Side-chain changes in a nanobody directed at a bacterial DUF4177 protein

The target was a bacterial DUF4177 domain-containing protein, or a domain of it: MRYKVVELSIVTDDNIEEVLNTWTPRGWTFESLHFAMGTGSKRPSMAFLFFVRSRDDTSEAGELLGEEGEL

The starting binder was a nanobody of 122 residues: QVQLQESGGGLVQAGGSLRLSCAASGRSVSNLIMGWFRQAPGKEREFVAAVRMSSGRTYNADSVKGRFTISRDNAKNTVSLQMNSLKPEDTAVYYCAAFDTDDEEDDNDVYWGQGTQVTVSS

Modelled complex:
Amino acid sequence: MRYKVVELSIVTDDNIEEVLNTWTPRGWTFESLHFAMGTGSKRPSMAFLFFVRSRDDTSEAGELLGEEGEL
Amino acid sequence: QVQLQESGGGLVQAGGSLRLSCAASGRSVSNLIMGWFRQAPGKEREFVAAVRMSSGRTYNADSVKGRFTISRDNAKNTVSLQMNSLKPEDTAVYYCAAFDTDDEEDDNDVYWGQGTQVTVSS
Repeated sequence: MRYKVVELSIVTDDNIEEVLNTWTPRGWTFESLHFAMGTGSKRPSMAFLFFVRSRDDTSEAGELLGEEGEL
Repeated sequence: QVQLQESGGGLVQAGGSLRLSCAASGRSVSNLIMGWFRQAPGKEREFVAAVRMSSGRTYNADSVKGRFTISRDNAKNTVSLQMNSLKPEDTAVYYCAAFDTDDEEDDNDVYWGQGTQVTVSS
């Protein structure tokens, strides 16, 4: 299982949607969203978006070189 | 490849304090974010706190702001989580994590520790 973590510095519905639309077509599955407060802030100032990809999906980026899957 | 070694979990009474530590080895973590997630039985893993190792910028979940303080020691590749004013709802397995958010590389992954149990009794 592989992860990709995206840091979102301005948390809006549109920005979250943009990140989801960037990575899901590339074979990444959204796992979780975590809101965070920066030091000294009273409001959420950022978020971490976690995406996962199986080992089979990992080889998608290497499809030009052949898929040597270990299913 | 990053190996994470956690310490400091245990049983504590509500209102008490604990300090968790996590040491990284294997490769430099100076460009990574290191921090803590927690998972209680039957719940999803939730973010607790993190620090960007290069700058010292810290991040906290709203639920722990003002009670938990994360700190780093770059010379030892270590992060620590000081947990004060503990509540029964803080009971969980706490996982150290190290990750990068610069997403141009295939090796942007999350490294997880084994987890350490924190139990807060009322």

The site lay mainly on the target's β-strands, where Val5, Phe48 and Phe50 formed a hydrophobic patch bordered by Glu7. The nanobody's CDR3 ran beside target residues Arg2 to Val5, while CDR2 and the framework covered His34 to Ser41. Residues were numbered sequentially along each chain, not by an antibody scheme. All structures and effects on binding were computed, and none was tested experimentally. Each mutant was compared with the parent sequence, the best design up to that point.

The first mutant was Y59H/T101W. Tyr59 in CDR2 had packed on target Ala36, Met46 and Phe48, Thr101 in CDR3 on Val5, Glu7 and Phe48, and both had hydrogen-bonded to Glu7. So edited, the nanobody was predicted to bind less strongly. No reliable complex emerged. Tryptophan may have been too bulky for the threonine's place, although the loss of the tyrosine could equally have mattered.

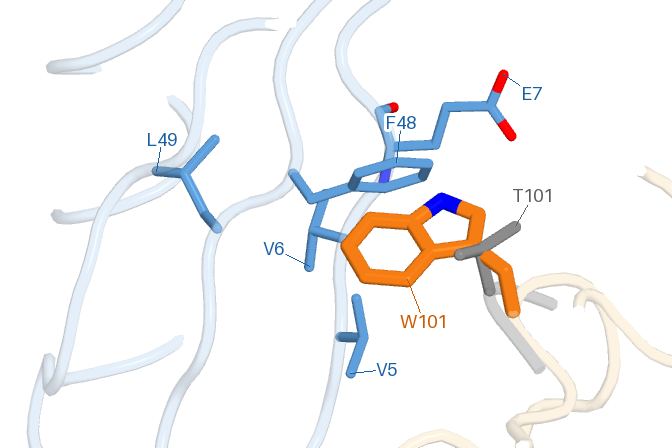
T101W beside target Val5, Glu7 and Phe48, with the old side chain gray, the new one orange and target residues blue. Here and below, any dashes link polar atoms that lie close in one sampled model; some don't hold up in repeat predictions, and the text doesn't count them.

Y59A/F99L/T101I/D106S altered the same two positions, along with Phe99, which lay on target Val5 and Phe48, and Asp106, whose backbone bonded to target Arg2. Following these changes, predicted binding was reduced. The binder could not be placed with confidence, plausibly because aromatic surface and hydrogen bonds to target Glu7 were removed together.

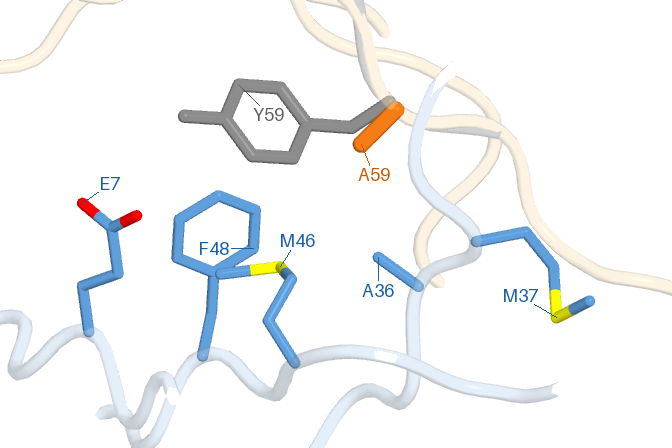
Y59A with target Glu7, Ala36, Met46 and Phe48.

Y59R/D100E/D109N replaced Tyr59 again, together with Asp100, which grazed target Val5, and Asp109, which bonded to the backbone of target Tyr3. Introducing them brought a decline in predicted binding, and the model settled on no clear arrangement. Since the CDR3 changes were conservative, a likely cause was the exchange of a ring for a flexible, charged chain against nonpolar target residues.

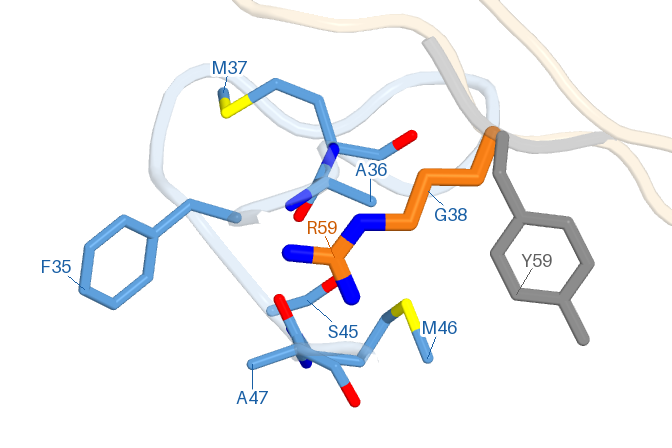
Y59R with target Ala36, Met37, Gly38 and Met46.

T101H/D103E/D106I was confined to CDR3. Besides Thr101 and Asp106, it changed Asp103, which had packed on target Trp23 and bonded through its backbone to Lys4. The computed effect on binding was a reduction. The pose was uncertain, so a poor fit of histidine could not be distinguished from a disturbance further along the loop.

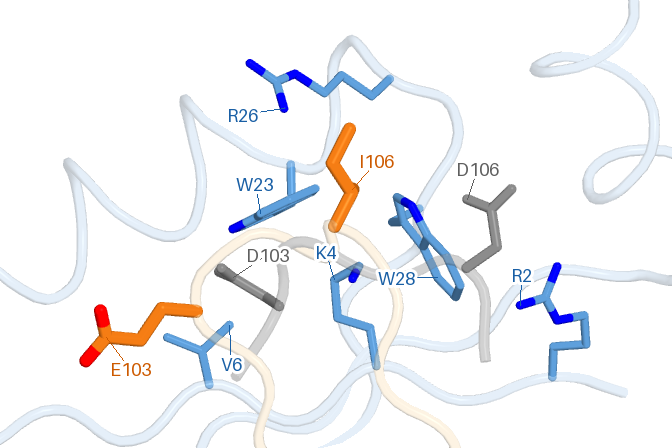
D106I and D103E near target Arg2, Lys4, Trp23 and Trp28.

D106E/D107E lengthened two acidic side chains. Asp106 had made its backbone bond to target Arg2, which Asp107 only brushed. With these changes, the nanobody was predicted to bind far more strongly. Glu107 formed a salt bridge with target Arg2 and packed on Trp28, while Glu106 made only light contact. Binder Asn108 now paired backbone to backbone with target Tyr3 and bonded to the backbone of Val5, and the backbone of binder Asp102 bonded to target Lys4. The gain probably reflected a reseating of CDR3 along the strand, though neither change was tried alone. This mutant became the parent sequence.

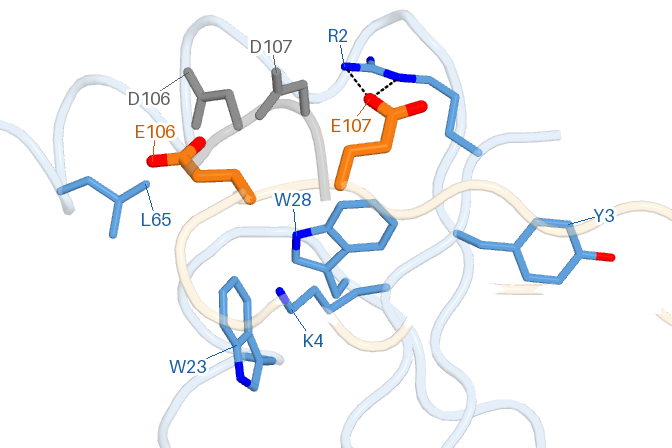
D107E and D106E with target Arg2, Tyr3, Lys4 and Trp28.

In F99R/D103V, the outgoing Phe99 had covered target Val5, Phe48 and Phe50, whereas Asp103 by then scarcely reached Lys4. Following the substitutions, predicted binding was sharply reduced, with no dependable pose. Burying a charge in the hydrophobic patch was the likelier explanation.

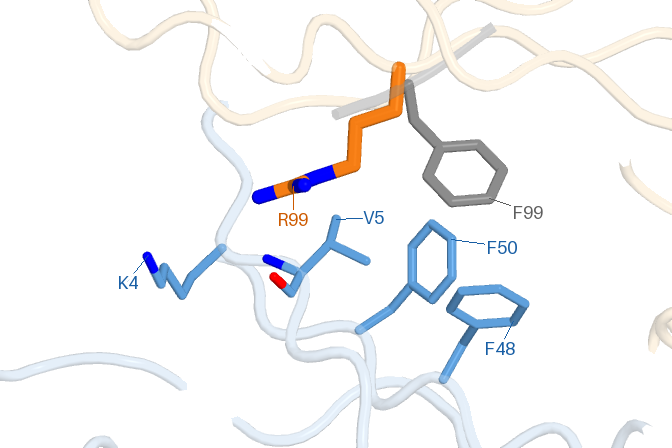
F99R with target Val5, Phe48 and Phe50.

R57F/T101Y/E106I/V110Y introduced aromatic or nonpolar residues throughout. Arg57 and Glu106 had been marginal contacts, but Thr101 sat beside target Glu7 and Val110 packed on target Tyr3 and Phe50. The result was a steep decline in predicted binding. No convincing complex was obtained, perhaps because the tyrosines crowded places that had held small, branched side chains.

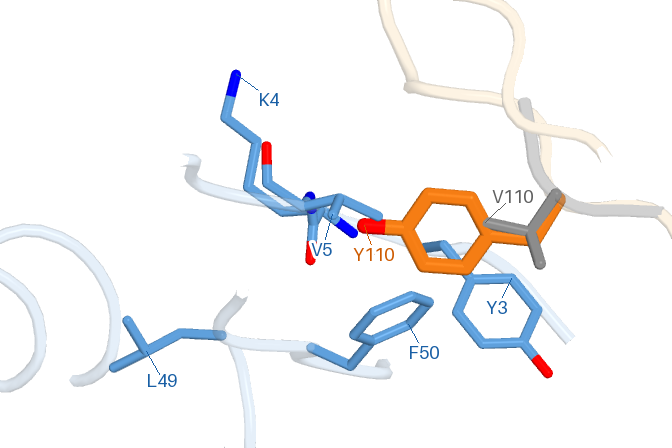
V110Y with target Tyr3, Val5 and Phe50.

R52K/M53W/D103P/E105K involved two loops. Arg52 had formed a salt bridge with target Glu7, Met53 had no stable contact, Asp103 grazed target Lys4, and the backbone of Glu105 bonded to that lysine. Judged against the parent sequence, the computed effect was an improvement. Lys52 kept the salt bridge and added packing on target Met46. Trp53 made no lasting contact, and Pro103 and Lys105 behaved like their predecessors. Binder Tyr59 traded target Glu7 and Phe48 for Met37 and Gly38, while binder Asn108 gained packing on Val5 and Asp102 lost its backbone bond. The new packing, or stiffening by proline, may have helped. All four changes were carried forward.

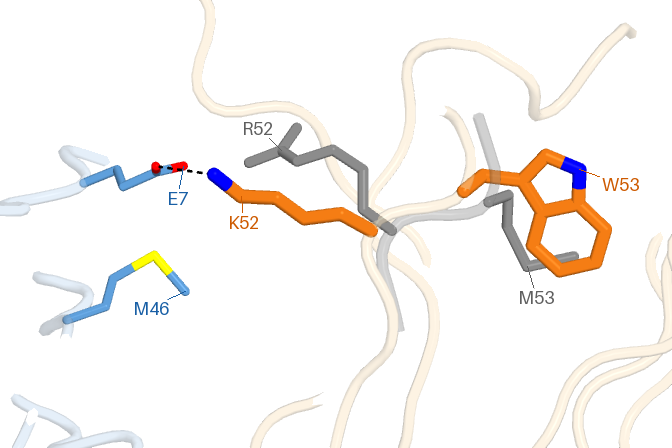
R52K and M53W with target Glu7 and Met46.

D102E/E106R/E107D changed Asp102 and Glu106, both in slight contact with target Lys4, and Glu107, the partner of target Arg2 and Trp28. This version was expected to bind less strongly. Asp107 nevertheless retained the salt bridge and packing, Arg106 made a backbone bond to target Lys4 and packed on Glu63, and Glu102 had no persistent contact. These contacts did not explain the loss, although an arginine may have been unwelcome near the target's basic residues. The parent sequence was retained.

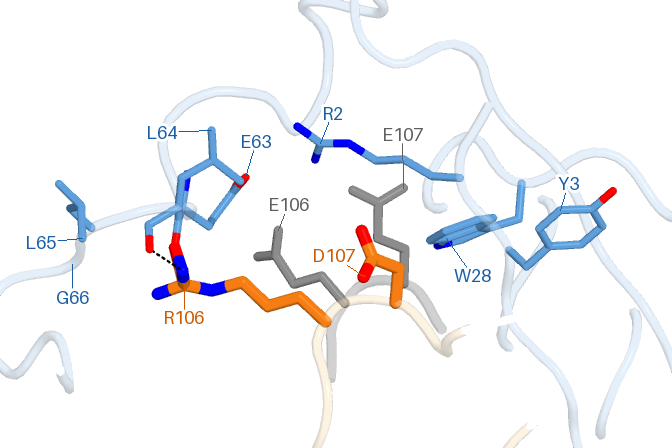
E106R and E107D with target Arg2, Trp28 and Glu63.

T101V/E107P removed the hydroxyl that bonded to target Glu7 and the carboxylate that paired with target Arg2. Following these changes, predicted binding was greatly reduced, and the binder's position was unresolved. Valine closely matches threonine in shape, so the lost polar bonds, or a backbone constrained by proline, were more plausible causes than crowding.

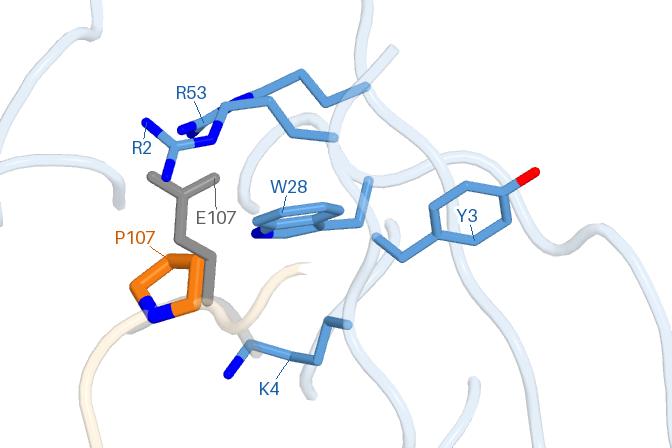
E107P with target Arg2, Tyr3 and Trp28.

E106N/E107P combined the same proline with a change at the lightly engaged Glu106, leaving Thr101 intact. Introducing this pair produced a large decline in predicted binding, again without a trustworthy pose. Restoring the threonine was therefore not enough, which pointed toward position 107.

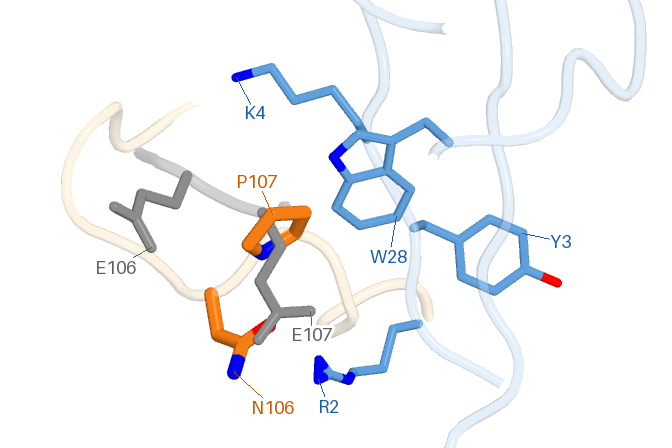
E107P and E106N with target Arg2, Lys4 and Trp28.

In R57E/T58I/D100G/N108D, Arg57 had lacked a steady partner, Thr58 had bonded to target Thr39, Asp100 had grazed target Val5, and Asn108 had been bonded to the target backbone at Tyr3 and Val5. The computed effect on binding was roughly neutral. Asp108 preserved both bonds and added a salt bridge with target Lys4, while Ile58 only skimmed the target. Binder Thr101 and Val110 lost packing on target Phe48 and Phe50, respectively, so gains and losses may have cancelled. The changes were not kept.

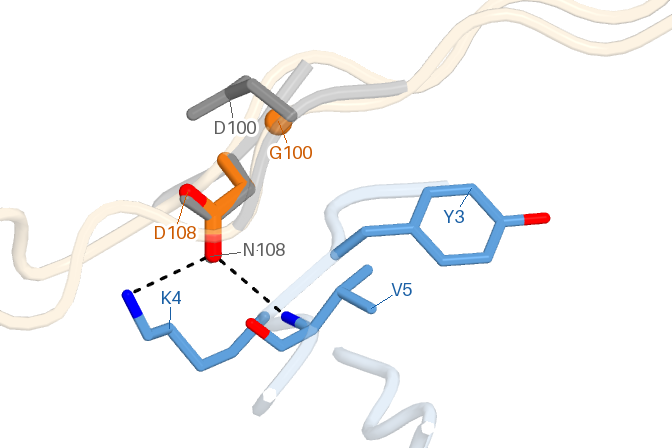
N108D and D100G with target Tyr3, Lys4 and Val5.

F99M/T101V/N108I replaced the ring on the hydrophobic patch, the hydroxyl at target Glu7 and the amide at the target's strand edge. The nanobody was then predicted to bind far less strongly. No well-defined complex was found, suggesting that nonpolar side chains could not stand in for this combination of ring packing and directed hydrogen bonds.

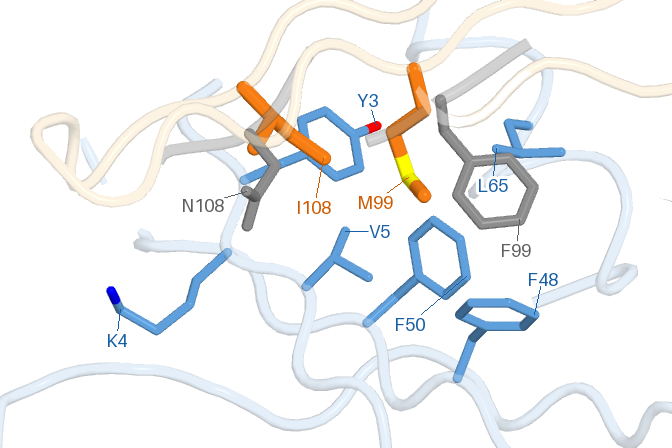
N108I and F99M with target Tyr3, Val5, Phe48 and Phe50.

S54L/T58P/D102E changed Ser54, which had no regular target contact, Thr58, which bonded to target Thr39, and Asp102, which just reached target Lys4. Following these changes, predicted binding was enhanced. Glu102 made a backbone bond to target Lys4, Pro58 lay lightly against target Met37 to Thr39, and Leu54 stayed out of contact. The contacts offered little explanation, since Glu102 had also appeared in a mutant predicted to be weaker; proline may have steadied CDR2. This mutant became the parent sequence.

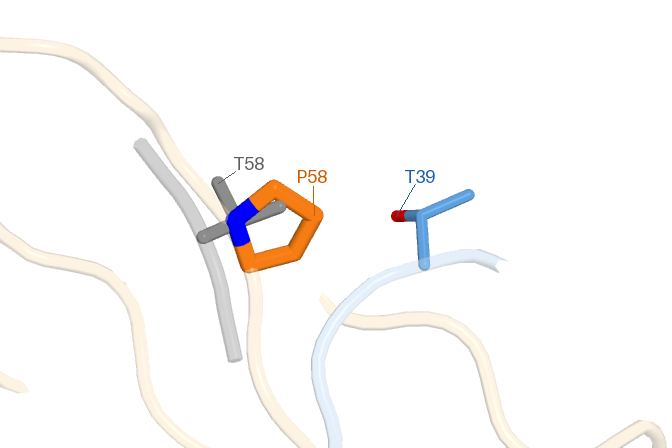
T58P beside target Thr39.

F99V/E107A shortened both the residue covering the hydrophobic patch and the one engaging target Arg2 and Trp28. Introducing them led to a marked decline in predicted binding. The model gave no reliable placement, consistent with the weakening of two anchors at once.

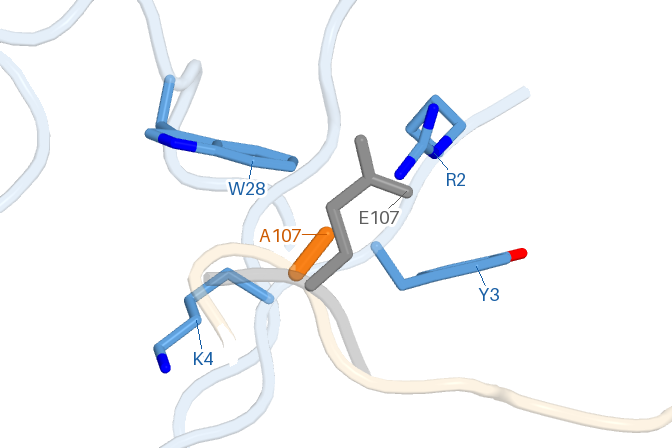
E107A with target Arg2 and Trp28.

P58F/F99Y/E106D altered the peripheral Pro58 and Glu106 and added a hydroxyl to the ring over target Val5, Phe48 and Phe50. The computed effect on binding was a large reduction, and the pose was indeterminate. The patch may have had no room or partner for the hydroxyl, but Phe58 and the return to Asp106 were also possible causes.

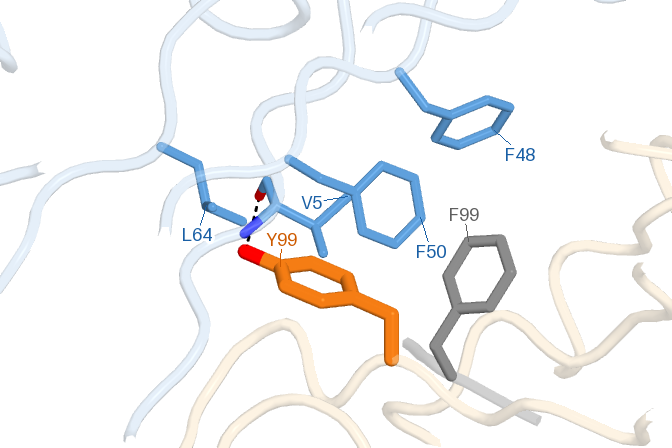
F99Y with target Val5, Phe48 and Phe50.

P58I/N108Y replaced the loosely touching Pro58 and also Asn108, which packed on target Lys4 and Val5 while bonding to the strand's backbone. So edited, the nanobody was expected to bind far less strongly. Tyr108 packed on target Tyr3 and Lys4 but made neither hydrogen bond, and binder Lys52 and Tyr59 lost some packing. Ile58 touched the same residues as proline and had been present in the neutral mutant, so disrupted strand pairing was the likelier cause.

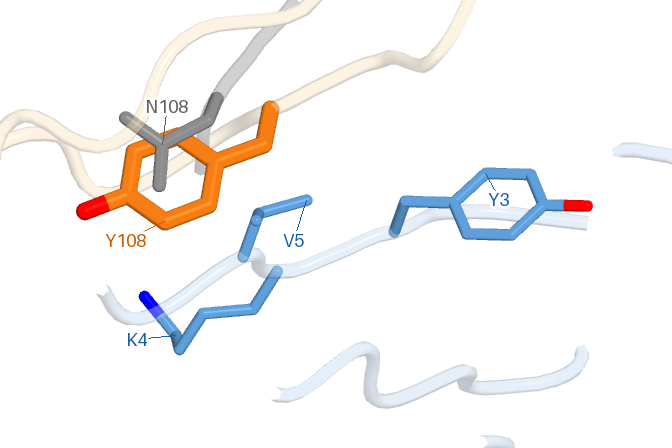
N108Y with target Tyr3, Lys4 and Val5.

D100S/N108E changed Asp100, at the fringe of target Val5, and the strand-pairing Asn108. Following these changes, predicted binding was severely reduced. Ser100 remained marginal, whereas Glu108 only brushed target Tyr3 and Lys4 and formed neither bond to the strand. Binder Trp112 exchanged its hydrogen bond to target Tyr3 for packing on Phe50. Because aspartate had preserved the pairing, the extra methylene of glutamate, more than its charge, seemed responsible.

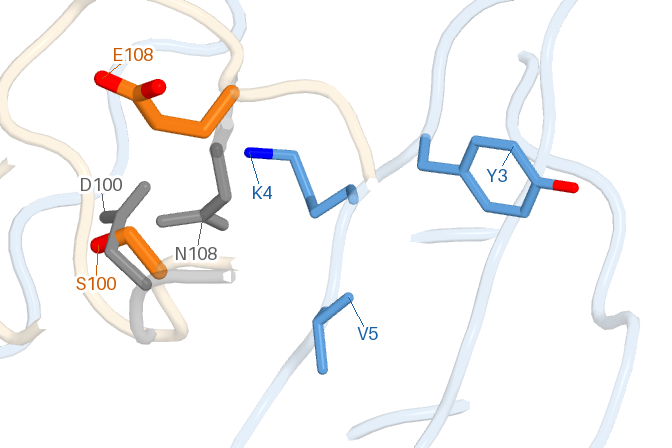
N108E and D100S with target Tyr3, Lys4 and Val5.

The best design carried R52K/M53W/S54L/T58P/D102E/D103P/E105K/D106E/D107E and was predicted to bind far better than the starting nanobody, with a confidently modeled interface.

Its sequence was: QVQLQESGGGLVQAGGSLRLSCAASGRSVSNLIMGWFRQAPGKEREFVAAVKWLSGRPYNADSVKGRFTISRDNAKNTVSLQMNSLKPEDTAVYYCAAFDTEPEKEENDVYWGQGTQVTVSS

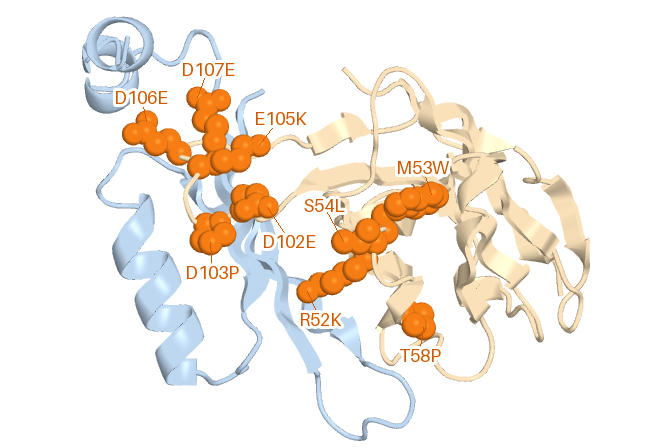
The final complex, with the target pale blue, the binder pale orange and side chains that differ from the start as orange spheres.

The predictions favored a CDR3 laid along the target's Arg2 to Val5 strand. This called for an acidic residue at binder position 107, facing target Arg2 and Trp28, and a short polar residue, asparagine or aspartate, at 108. The target's hydrophobic patch was best served by binder Phe99, flanked by Val110 and by Thr101, whose hydroxyl reached target Glu7. A positive charge at binder position 52 also paired with Glu7, while Tyr59 and the framework's Phe37, Phe47 and Asn60 covered the region around target His34 to Met37.

Binder positions 53, 54, 58, 103 and 105 accepted quite different side chains. The predictions disfavored longer or nonpolar residues at 108, proline or alanine at 107, and every replacement tried for Tyr59, Phe99 or Thr101. Because each mutant carried several changes, these preferences remained inferences from recurring patterns.